Scientist: The starting design is a nanobody against a cyanobacterial single-strand-binding protein.

Target: MNLCILQAEIMQEPQLRYTPDNQLAVTDMLVQFPGLRPDDPQGRLKVVAWGGLAEQSVKQFKTGDQVLIEGRLGMVKVDLPGGSRTTRAELTAARIFPVQVGESVGGEAVPPAAPVATSAPSPTPVTDEPGADSTPF

Nanobody: QVQLAESGGGLVQPGGSLRLSCSASGGTFSEYLLGWYRQAPGKQRELVASILDYVEPYTNYADSVKGRFTISRDNVEKRVYLEMNNLKPEDTAVYYCNAYYGRRFYWGQGTQVTVSS

Modelled complex:
Amino acid sequence: MNLCILQAEIMQEPQLRYTPDNQLAVTDMLVQFPGLRPDDPQGRLKVVAWGGLAEQSVKQFKTGDQVLIEGRLGMVKVDLPGGSRTTRAELTAARIFPVQVGESVGGEAVPPAAPVATSAPSPTPVTDEPGADSTPF
Amino acid sequence: QVQLAESGGGLVQPGGSLRLSCSASGGTFSEYLLGWYRQAPGKQRELVASILDYVEPYTNYADSVKGRFTISRDNVEKRVYLEMNNLKPEDTAVYYCNAYYGRRFYWGQGTQVTVSS
Repeated sequence: MNLCILQAEIMQEPQLRYTPDNQLAVTDMLVQFPGLRPDDPQGRLKVVAWGGLAEQSVKQFKTGDQVLIEGRLGMVKVDLPGGSRTTRAELTAARIFPVQVGESVGGEAVPPAAPVATSAPSPTPVTDEPGADSTPF
Repeated sequence: QVQLAESGGGLVQPGGSLRLSCSASGGTFSEYLLGWYRQAPGKQRELVASILDYVEPYTNYADSVKGRFTISRDNVEKRVYLEMNNLKPEDTAVYYCNAYYGRRFYWGQGTQVTVSS
């Protein structure tokens, strides 16, 4: 069995692309997650989605979103700048769910933001963030 | 706190080139999601390009600049760059350096790029 379940933060938003001949949608995103121990550096992982999940992910997920990803872990070879090659893990998502993080424990709720047409870098995290509890750490 | 400062904006003729630079201080630079955004008068701010360190540099570009602009970063000098080639009048905007770090977005002051016909 190859089943991986990961809760992670979207760092690089999904980018939509299509295979040759524009037949199949695919998206890549880069996520970040805590290490196994509190002092470990955060991990990063490329997540790939295909087809309808790819198209939906591009519309749904942005930098800073918490997600729960169910998928299969694979190892792929990549070419580095400078000509060397390496092997890295890659998660092929079967499902991706938004996660409402309970970061408002004891904190104040932010006012609901007016629904706005999405624009990168929506001022949501800096001016009137909907549920963005830009908690100062 | 993360602090960002842009430079390299200016006036250029269509078809010309500019290189924007942004210096960063504070935090751990290698962990930043770095980007360039732009805002033209009367329009909303839009992503131009972003770059995140990974096994290889992981980059995103707006469709309107793909093939013409290149984002890069220098972790030693703690700088992010935007090489802008084949500039068009529609590229006229204030360009902002951006970092996402510690679940917060940080912004520079902006630098004006004007492509005059």

How does it sit?

Colleague: Mostly against the target's strands. Numbering sequentially along each chain, CDR2's Leu52, Tyr54 and Tyr58 surround target Leu30, and Glu56 pairs with target Arg88. CDR1's Leu33 and CDR3's Tyr100 cover target Met11. All structures and binding outcomes here are computed, not measured.

Scientist: Take isoleucine 51 to asparagine, glutamate 56 to lysine and glycine 102 to phenylalanine. Ile51 grazes target Gln12, Glu56 has its salt bridge, and Gly102 has no regular partner. Which binds more strongly, mutant or start?

Colleague: The start, by far, in the prediction. The mutant cannot be placed reliably. Lysine may repel target Arg88, but the mutations' effects are inseparable.

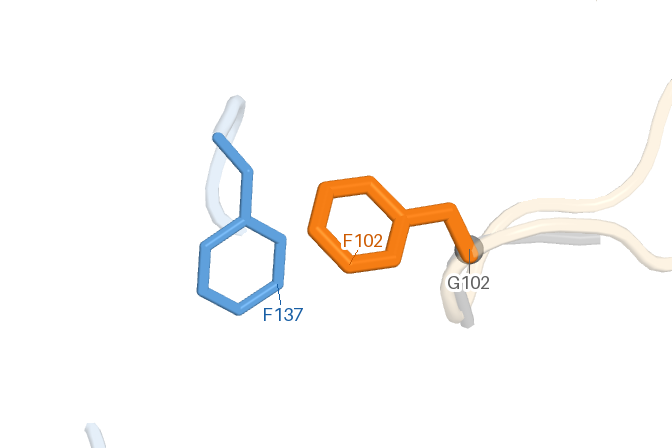
Glycine 102 to phenylalanine is overlaid on the earlier pose, old residue gray, new orange and target Phe137 blue. The close-ups each come from a single predicted structure, whose polar contacts are dashed; the description keeps to bonds found in a majority of the models.

Scientist: Leu52 lies against target Met11, Leu30 and Arg44. Suppose leucine 52 to isoleucine is introduced. What happens?

Colleague: Predicted binding improves, making this the baseline. The pose shifts, and Ile52 keeps those partners while adding target Gln12. Branching nearer the backbone probably suits this patch.

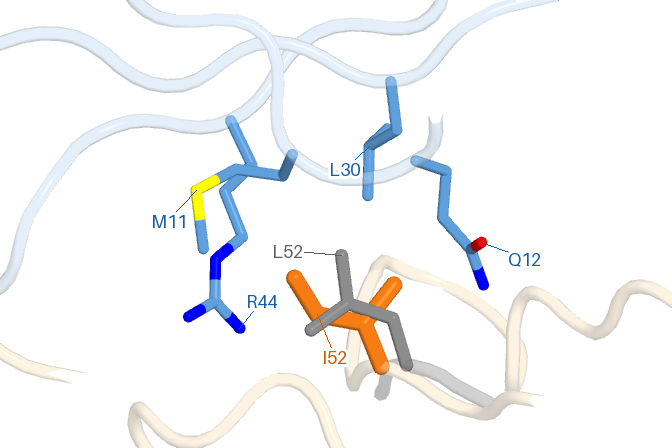
Leucine 52 to isoleucine is shown with target Met11, Gln12, Leu30 and Arg44.

Scientist: Ser50 hydrogen-bonds to target Gln12, Asp53's backbone to target Arg44, and Glu56 pairs with target Arg88. Is binding impaired by serine 50 to asparagine, aspartate 53 to glutamate and glutamate 56 to serine?

Colleague: Yes, predicted binding is impaired, so the baseline stays. Both hydrogen bonds survive in a shifted pose, while Ser56 rests on target Pro81 without the salt bridge. No single mutation can be blamed.

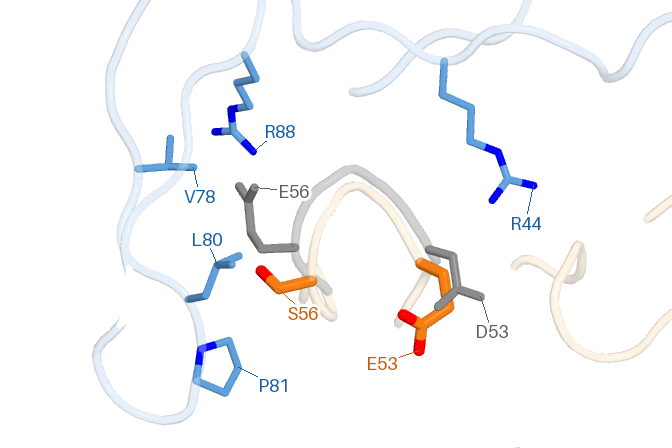
Aspartate 53 to glutamate and glutamate 56 to serine appear with target Arg44, Pro81 and Arg88.

Scientist: Ser30 skims target Arg44, Tyr101 has no lasting contact, and Arg103 now engages target Glu9 and the Gly64 backbone. With serine 30 to glycine, tyrosine 101 to arginine and arginine 103 to lysine, is this a poorer binder?

Colleague: Yes, poorer as modelled. The nanobody shifts, Gly30's backbone bonds to target Arg44, and Tyr100 leaves target Gly64. Lys103 keeps the backbone bond but loses the salt bridge, perhaps because spanning both takes arginine's broader tip, though that mutation is not isolated.

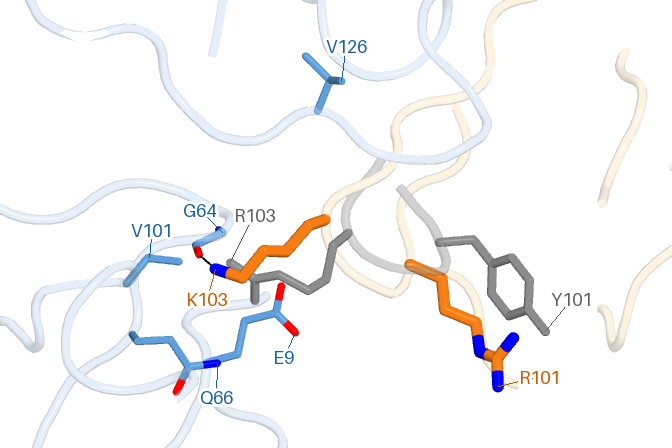
Arginine 103 to lysine and tyrosine 101 to arginine appear with target Glu9, Gly64 and Gln66.

Scientist: Tyr58 touches target Gln12, Met29, Leu30 and Lys46, and its backbone bonds to that glutamine. Does tyrosine 58 to glutamate weaken or strengthen binding?

Colleague: It greatly weakens predicted binding, leaving no dependable pose. Despite the nearby lysine, a carboxylate may be costly to bury beside target Leu30.

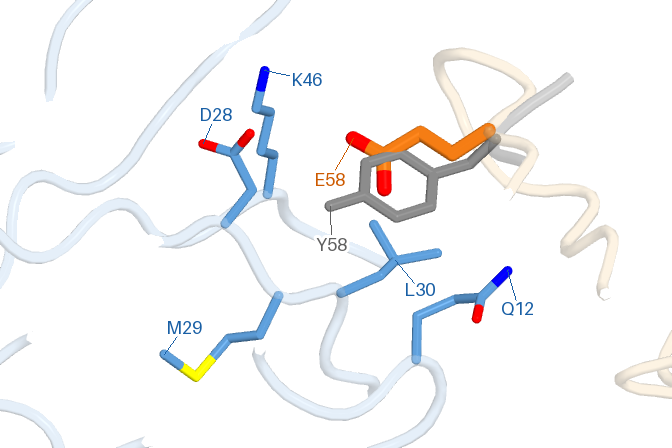
Tyrosine 58 to glutamate is overlaid on the earlier pose with target Gln12, Leu30 and Lys46.

Scientist: Ser50 bonds to target Gln12, and Arg104 has no steady partner. Tyr100 bonds to target Glu9 and covers target Met11, Thr63 and Gly64. How do serine 50 to tyrosine, tyrosine 100 to phenylalanine and arginine 104 to isoleucine rank against the baseline?

Colleague: The baseline is predicted to bind far more strongly, and the mutant's placement is uncertain. Crowding at position 50 or losing Tyr100's hydroxyl could contribute.

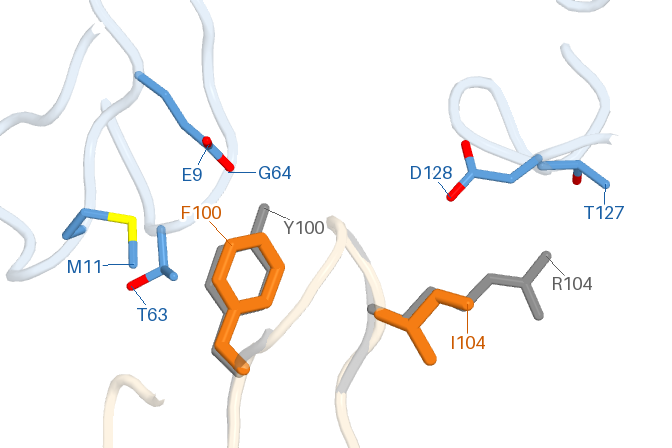
Tyrosine 100 to phenylalanine and arginine 104 to isoleucine are overlaid on the earlier pose with target Glu9, Met11 and Thr63.

Scientist: Suppose glutamate 56 to isoleucine, glycine 102 to aspartate and arginine 104 to valine are introduced. Only Glu56 has a regular partner, target Arg88. What happens?

Colleague: Expected binding falls sharply, with no convincing pose. Making CDR3 more negative near target Glu9 might hurt, but the cause is unresolved.

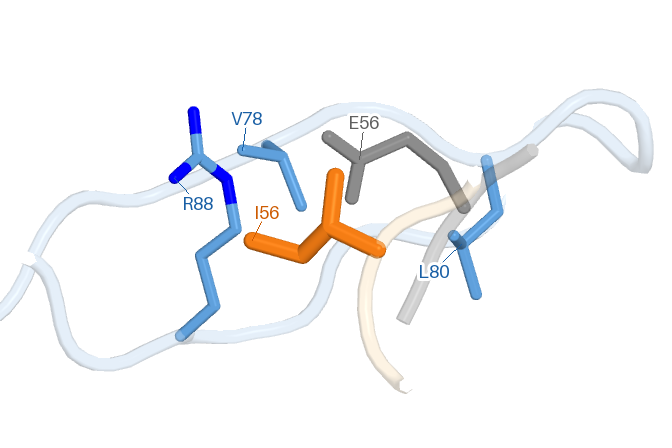
Glutamate 56 to isoleucine is overlaid on the earlier pose with target Val78, Leu80 and Arg88.

Scientist: Is binding impaired by serine 50 to asparagine, aspartate 53 to glutamate and tyrosine 58 to valine? Ser50 and Asp53 bond to target Gln12 and Arg44 respectively, while Tyr58 spans target Gln12, Met29, Leu30 and Lys46.

Colleague: Not at all; predicted binding is enhanced, and this becomes the baseline. The pose shifts, each position keeps its hydrogen bond, and Val58 touches only target Gln12. A smaller side chain may let the loop settle better, though valine cannot take sole credit.

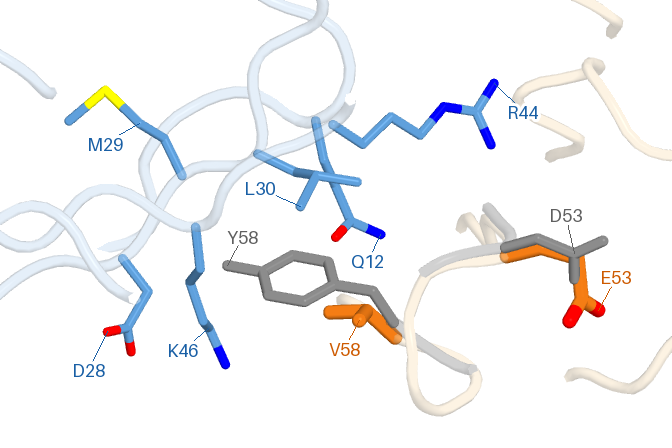
Tyrosine 58 to valine and aspartate 53 to glutamate appear with target Gln12, Leu30 and Arg44.

Scientist: Leu33 now rests on target Met11 and Thr63. With leucine 33 to arginine, is the binder poorer?

Colleague: Yes, it is predicted to be poorer. Arg33 bonds to target Thr63 and the Met11 backbone, while Asn60 loses its bond to target Glu13. The new polar contacts apparently do not repay the lost hydrophobic packing.

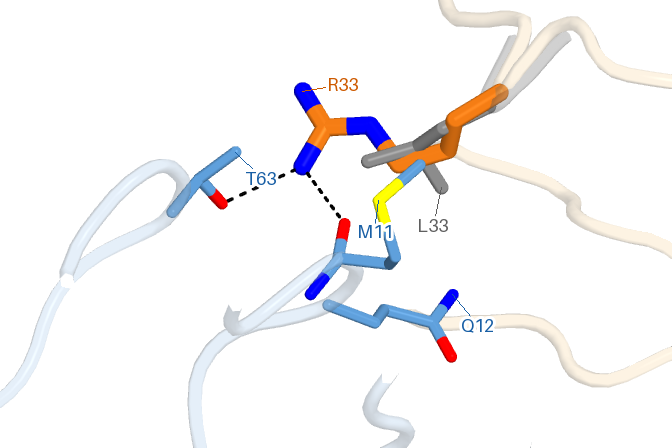
Leucine 33 to arginine is shown with target Met11, Gln12 and Thr63.

Scientist: Glu56 still pairs with target Arg88. Does glutamate 56 to serine alone weaken or strengthen binding?

Colleague: Neither; computed binding is steady, and the baseline stays. Ser56 has no lasting partner, and Tyr54 loses some contact as the pose shifts, but Val55 gains target Val78. The salt bridge seems dispensable here.

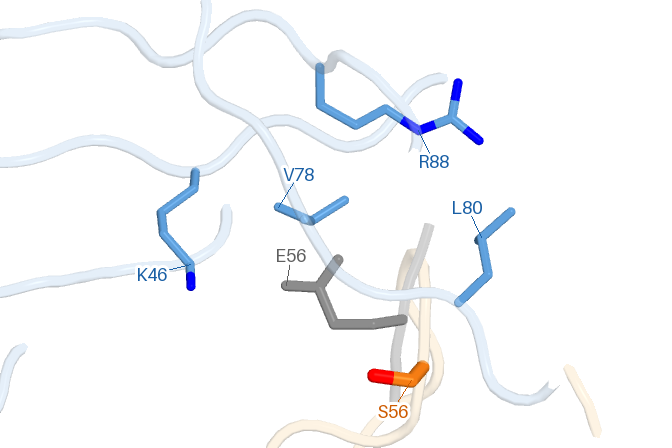
Glutamate 56 to serine is shown with target Lys46, Val78 and Arg88.

Scientist: Thr28 makes no consistent contact. Rank threonine 28 to asparagine against the baseline.

Colleague: They look equivalent in the prediction, so threonine stays. Asn28 also lacks a partner, which probably explains it.

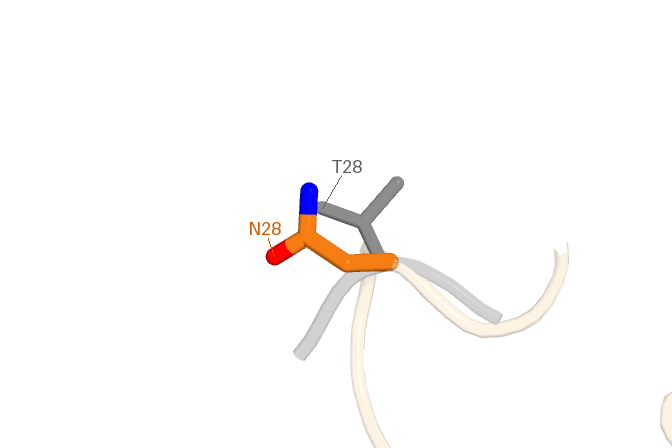
Threonine 28 to asparagine is shown with the old binder overlaid on the new pose and no target residue nearby.

Scientist: Ser30 brushes target Arg44, which the backbones of Glu31 and Glu53 hold. What happens with serine 30 to glutamate, glutamate 31 to tyrosine and glutamate 53 to aspartate?

Colleague: Binding is expected to weaken. Those contacts persist, but Arg103 loses its salt bridge to target Glu9. That may matter, though the local contacts do not explain the loss.

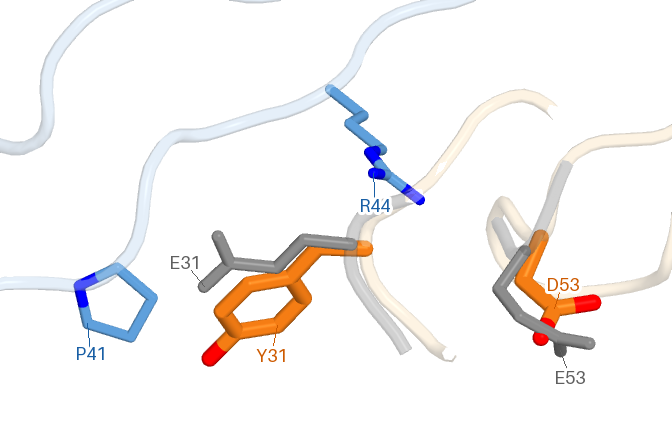
Glutamate 31 to tyrosine and glutamate 53 to aspartate appear with target Pro41 and Arg44.

Scientist: Is binding impaired by glutamate 31 to glutamine, given that backbone bond to target Arg44?

Colleague: No, predicted binding is preserved, and the baseline stands. Gln31 keeps the bond in a shifted pose, presumably because a backbone contact needs no side-chain charge.

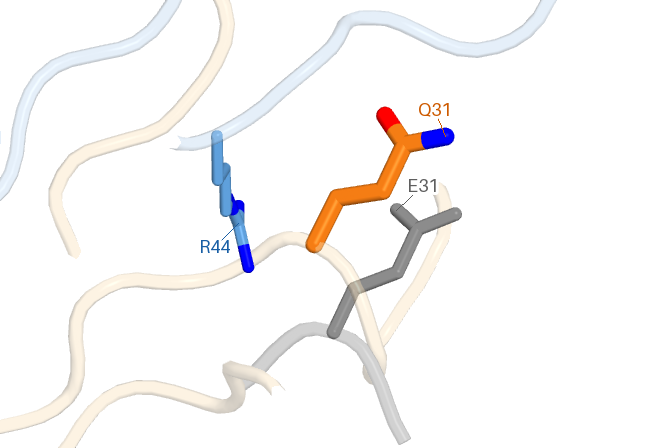
Glutamate 31 to glutamine is shown with target Arg44.

Scientist: Val55 leans on target Arg88, Tyr100 covers the patch around target Met11, and both Tyr100 and Arg103 hold target Glu9. With valine 55 to serine, tyrosine 100 to histidine and arginine 103 to phenylalanine, is the binder poorer?

Colleague: Yes, far poorer as computed, with no reliable placement. Changing both partners of target Glu9 is a plausible cause, although position 55 may contribute.

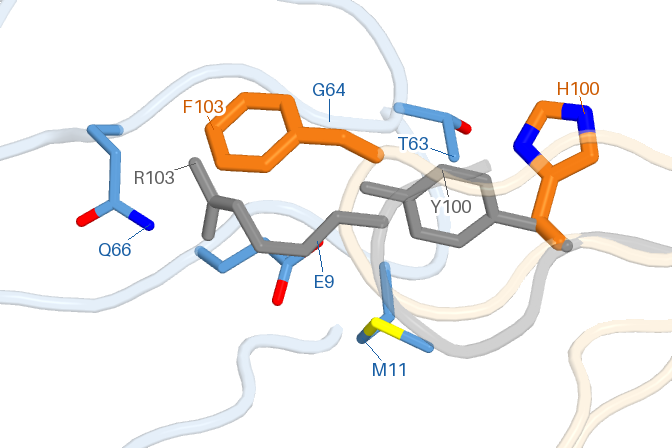
Tyrosine 100 to histidine and arginine 103 to phenylalanine are overlaid on the earlier pose with target Glu9, Met11 and Thr63.

Scientist: Arg103 forms a salt bridge with target Glu9. Does arginine 103 to leucine alone weaken or strengthen binding?

Colleague: It weakens modelled binding. Leu103 touches that glutamate without balancing its charge, and Leu33 slips off target Met11 as the pose moves. The charge pairing probably matters.

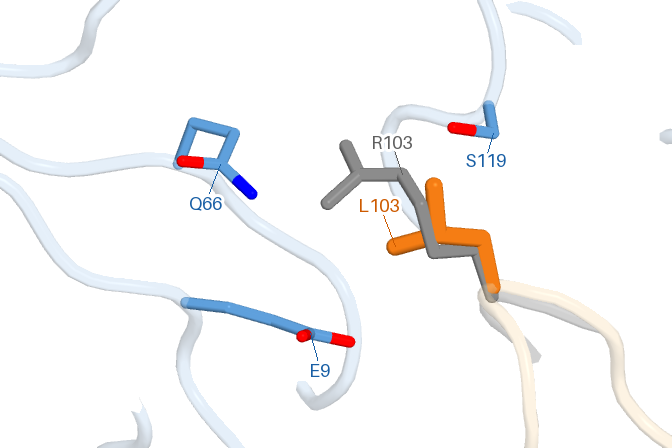
Arginine 103 to leucine appears with target Glu9 and Gln66, the old binder overlaid on the new pose.

Scientist: Glu31's backbone holds target Arg44, Leu33 touches target Met11, and Leu33 and Phe105 share target Thr63. Rank glutamate 31 to phenylalanine, leucine 33 to phenylalanine and phenylalanine 105 to leucine against the baseline.

Colleague: The baseline's predicted binding is much stronger, and the mutant has no trustworthy pose. A ring at position 33 might crowd the interface, but that is not isolated.

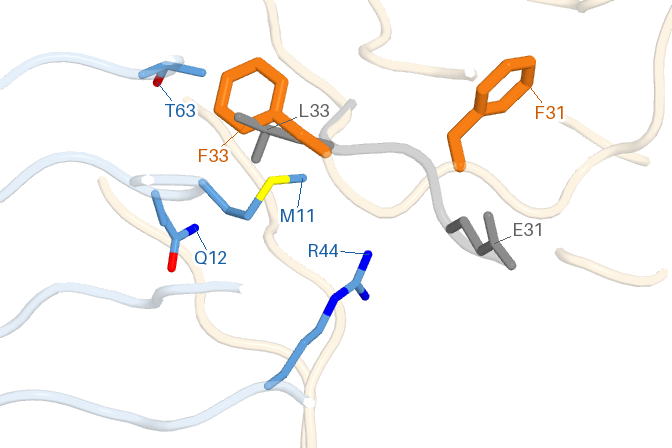
Leucine 33 to phenylalanine and glutamate 31 to phenylalanine are overlaid on the earlier pose with target Met11, Arg44 and Thr63.

Scientist: Asn50, Glu53 and Glu56 engage target Gln12, Arg44 and Arg88 respectively. What happens with asparagine 50 to leucine, glutamate 53 to glutamine and glutamate 56 to glutamine?

Colleague: Predicted binding drops steeply, and the pose is unresolved. Leucine's side chain cannot hydrogen-bond to target Gln12, and removing negative charge near the target's arginines may add to the cost.

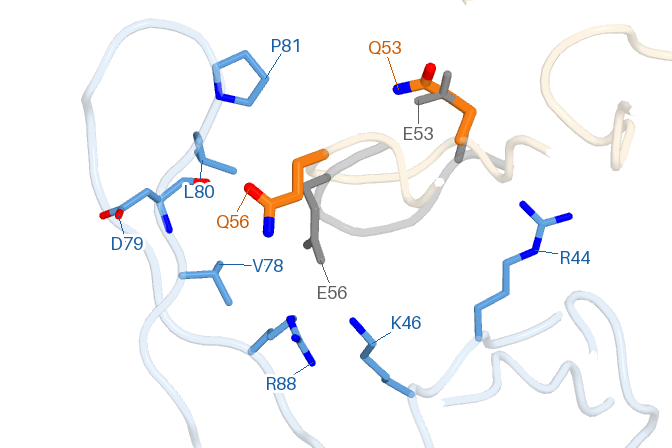
Glutamate 56 to glutamine and glutamate 53 to glutamine are overlaid on the earlier pose with target Arg44, Lys46 and Arg88.

Scientist: Glu53's backbone bonds to target Arg44. Is binding impaired by glutamate 53 to aspartate alone?

Colleague: No, it is preserved in the prediction, and the baseline stays. Asp53 keeps the bond, suggesting that either acid serves and that the earlier gain owes more to position 50, 58 or both.

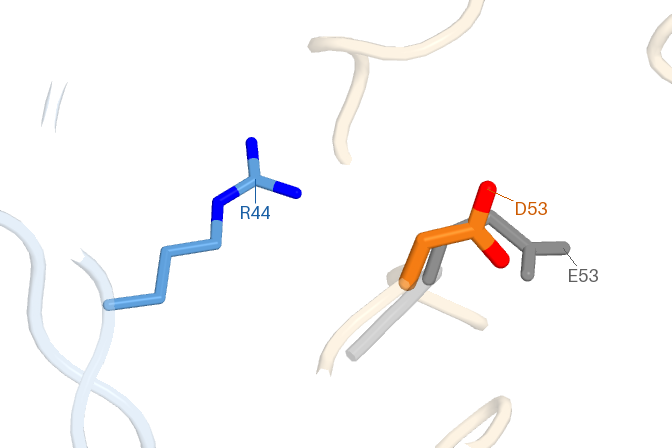
Glutamate 53 to aspartate is shown with target Arg44.

Scientist: Which design is best overall?

Colleague: The one combining serine 50 to asparagine, leucine 52 to isoleucine, aspartate 53 to glutamate and tyrosine 58 to valine. It is predicted to bind far better than the start, with moderate confidence in its interface.

Its sequence: QVQLAESGGGLVQPGGSLRLSCSASGGTFSEYLLGWYRQAPGKQRELVANIIEYVEPVTNYADSVKGRFTISRDNVEKRVYLEMNNLKPEDTAVYYCNAYYGRRFYWGQGTQVTVSS

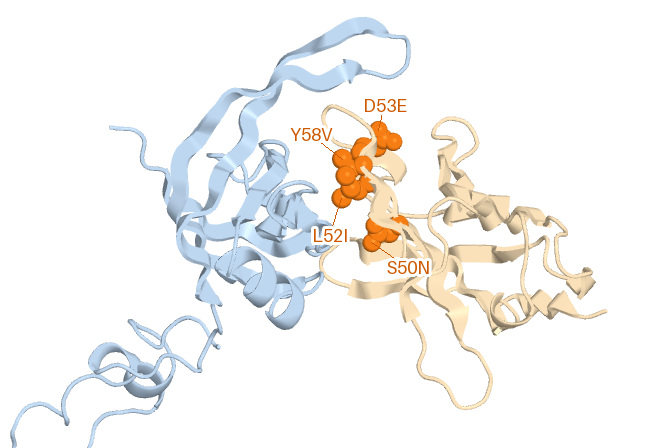
The final complex shows the target pale blue, the binder pale orange and side chains differing from the start as orange spheres.

Scientist: What does this target want from a binder?

Colleague: The predictions favor aliphatic side chains around target Met11, Gln12 and Leu30: the binder's Leu33, Ile52 and Val58, the last alongside Asn50, which hydrogen-bonds to target Gln12. They also favor keeping Tyr100 and Arg103 at target Glu9. Tyr54 packs broadly between target Leu30 and Arg88, though no mutant tests it. Binder positions 31 and 53 hold target Arg44 through their backbones and accept conservative changes, while position 56 tolerates serine.

The predictions argue against arginine at binder position 33, glutamate at 58 and leucine at 103. Bulky or nonpolar replacements at 50 and changes to Tyr100 also look risky, though that evidence comes only from combined mutations.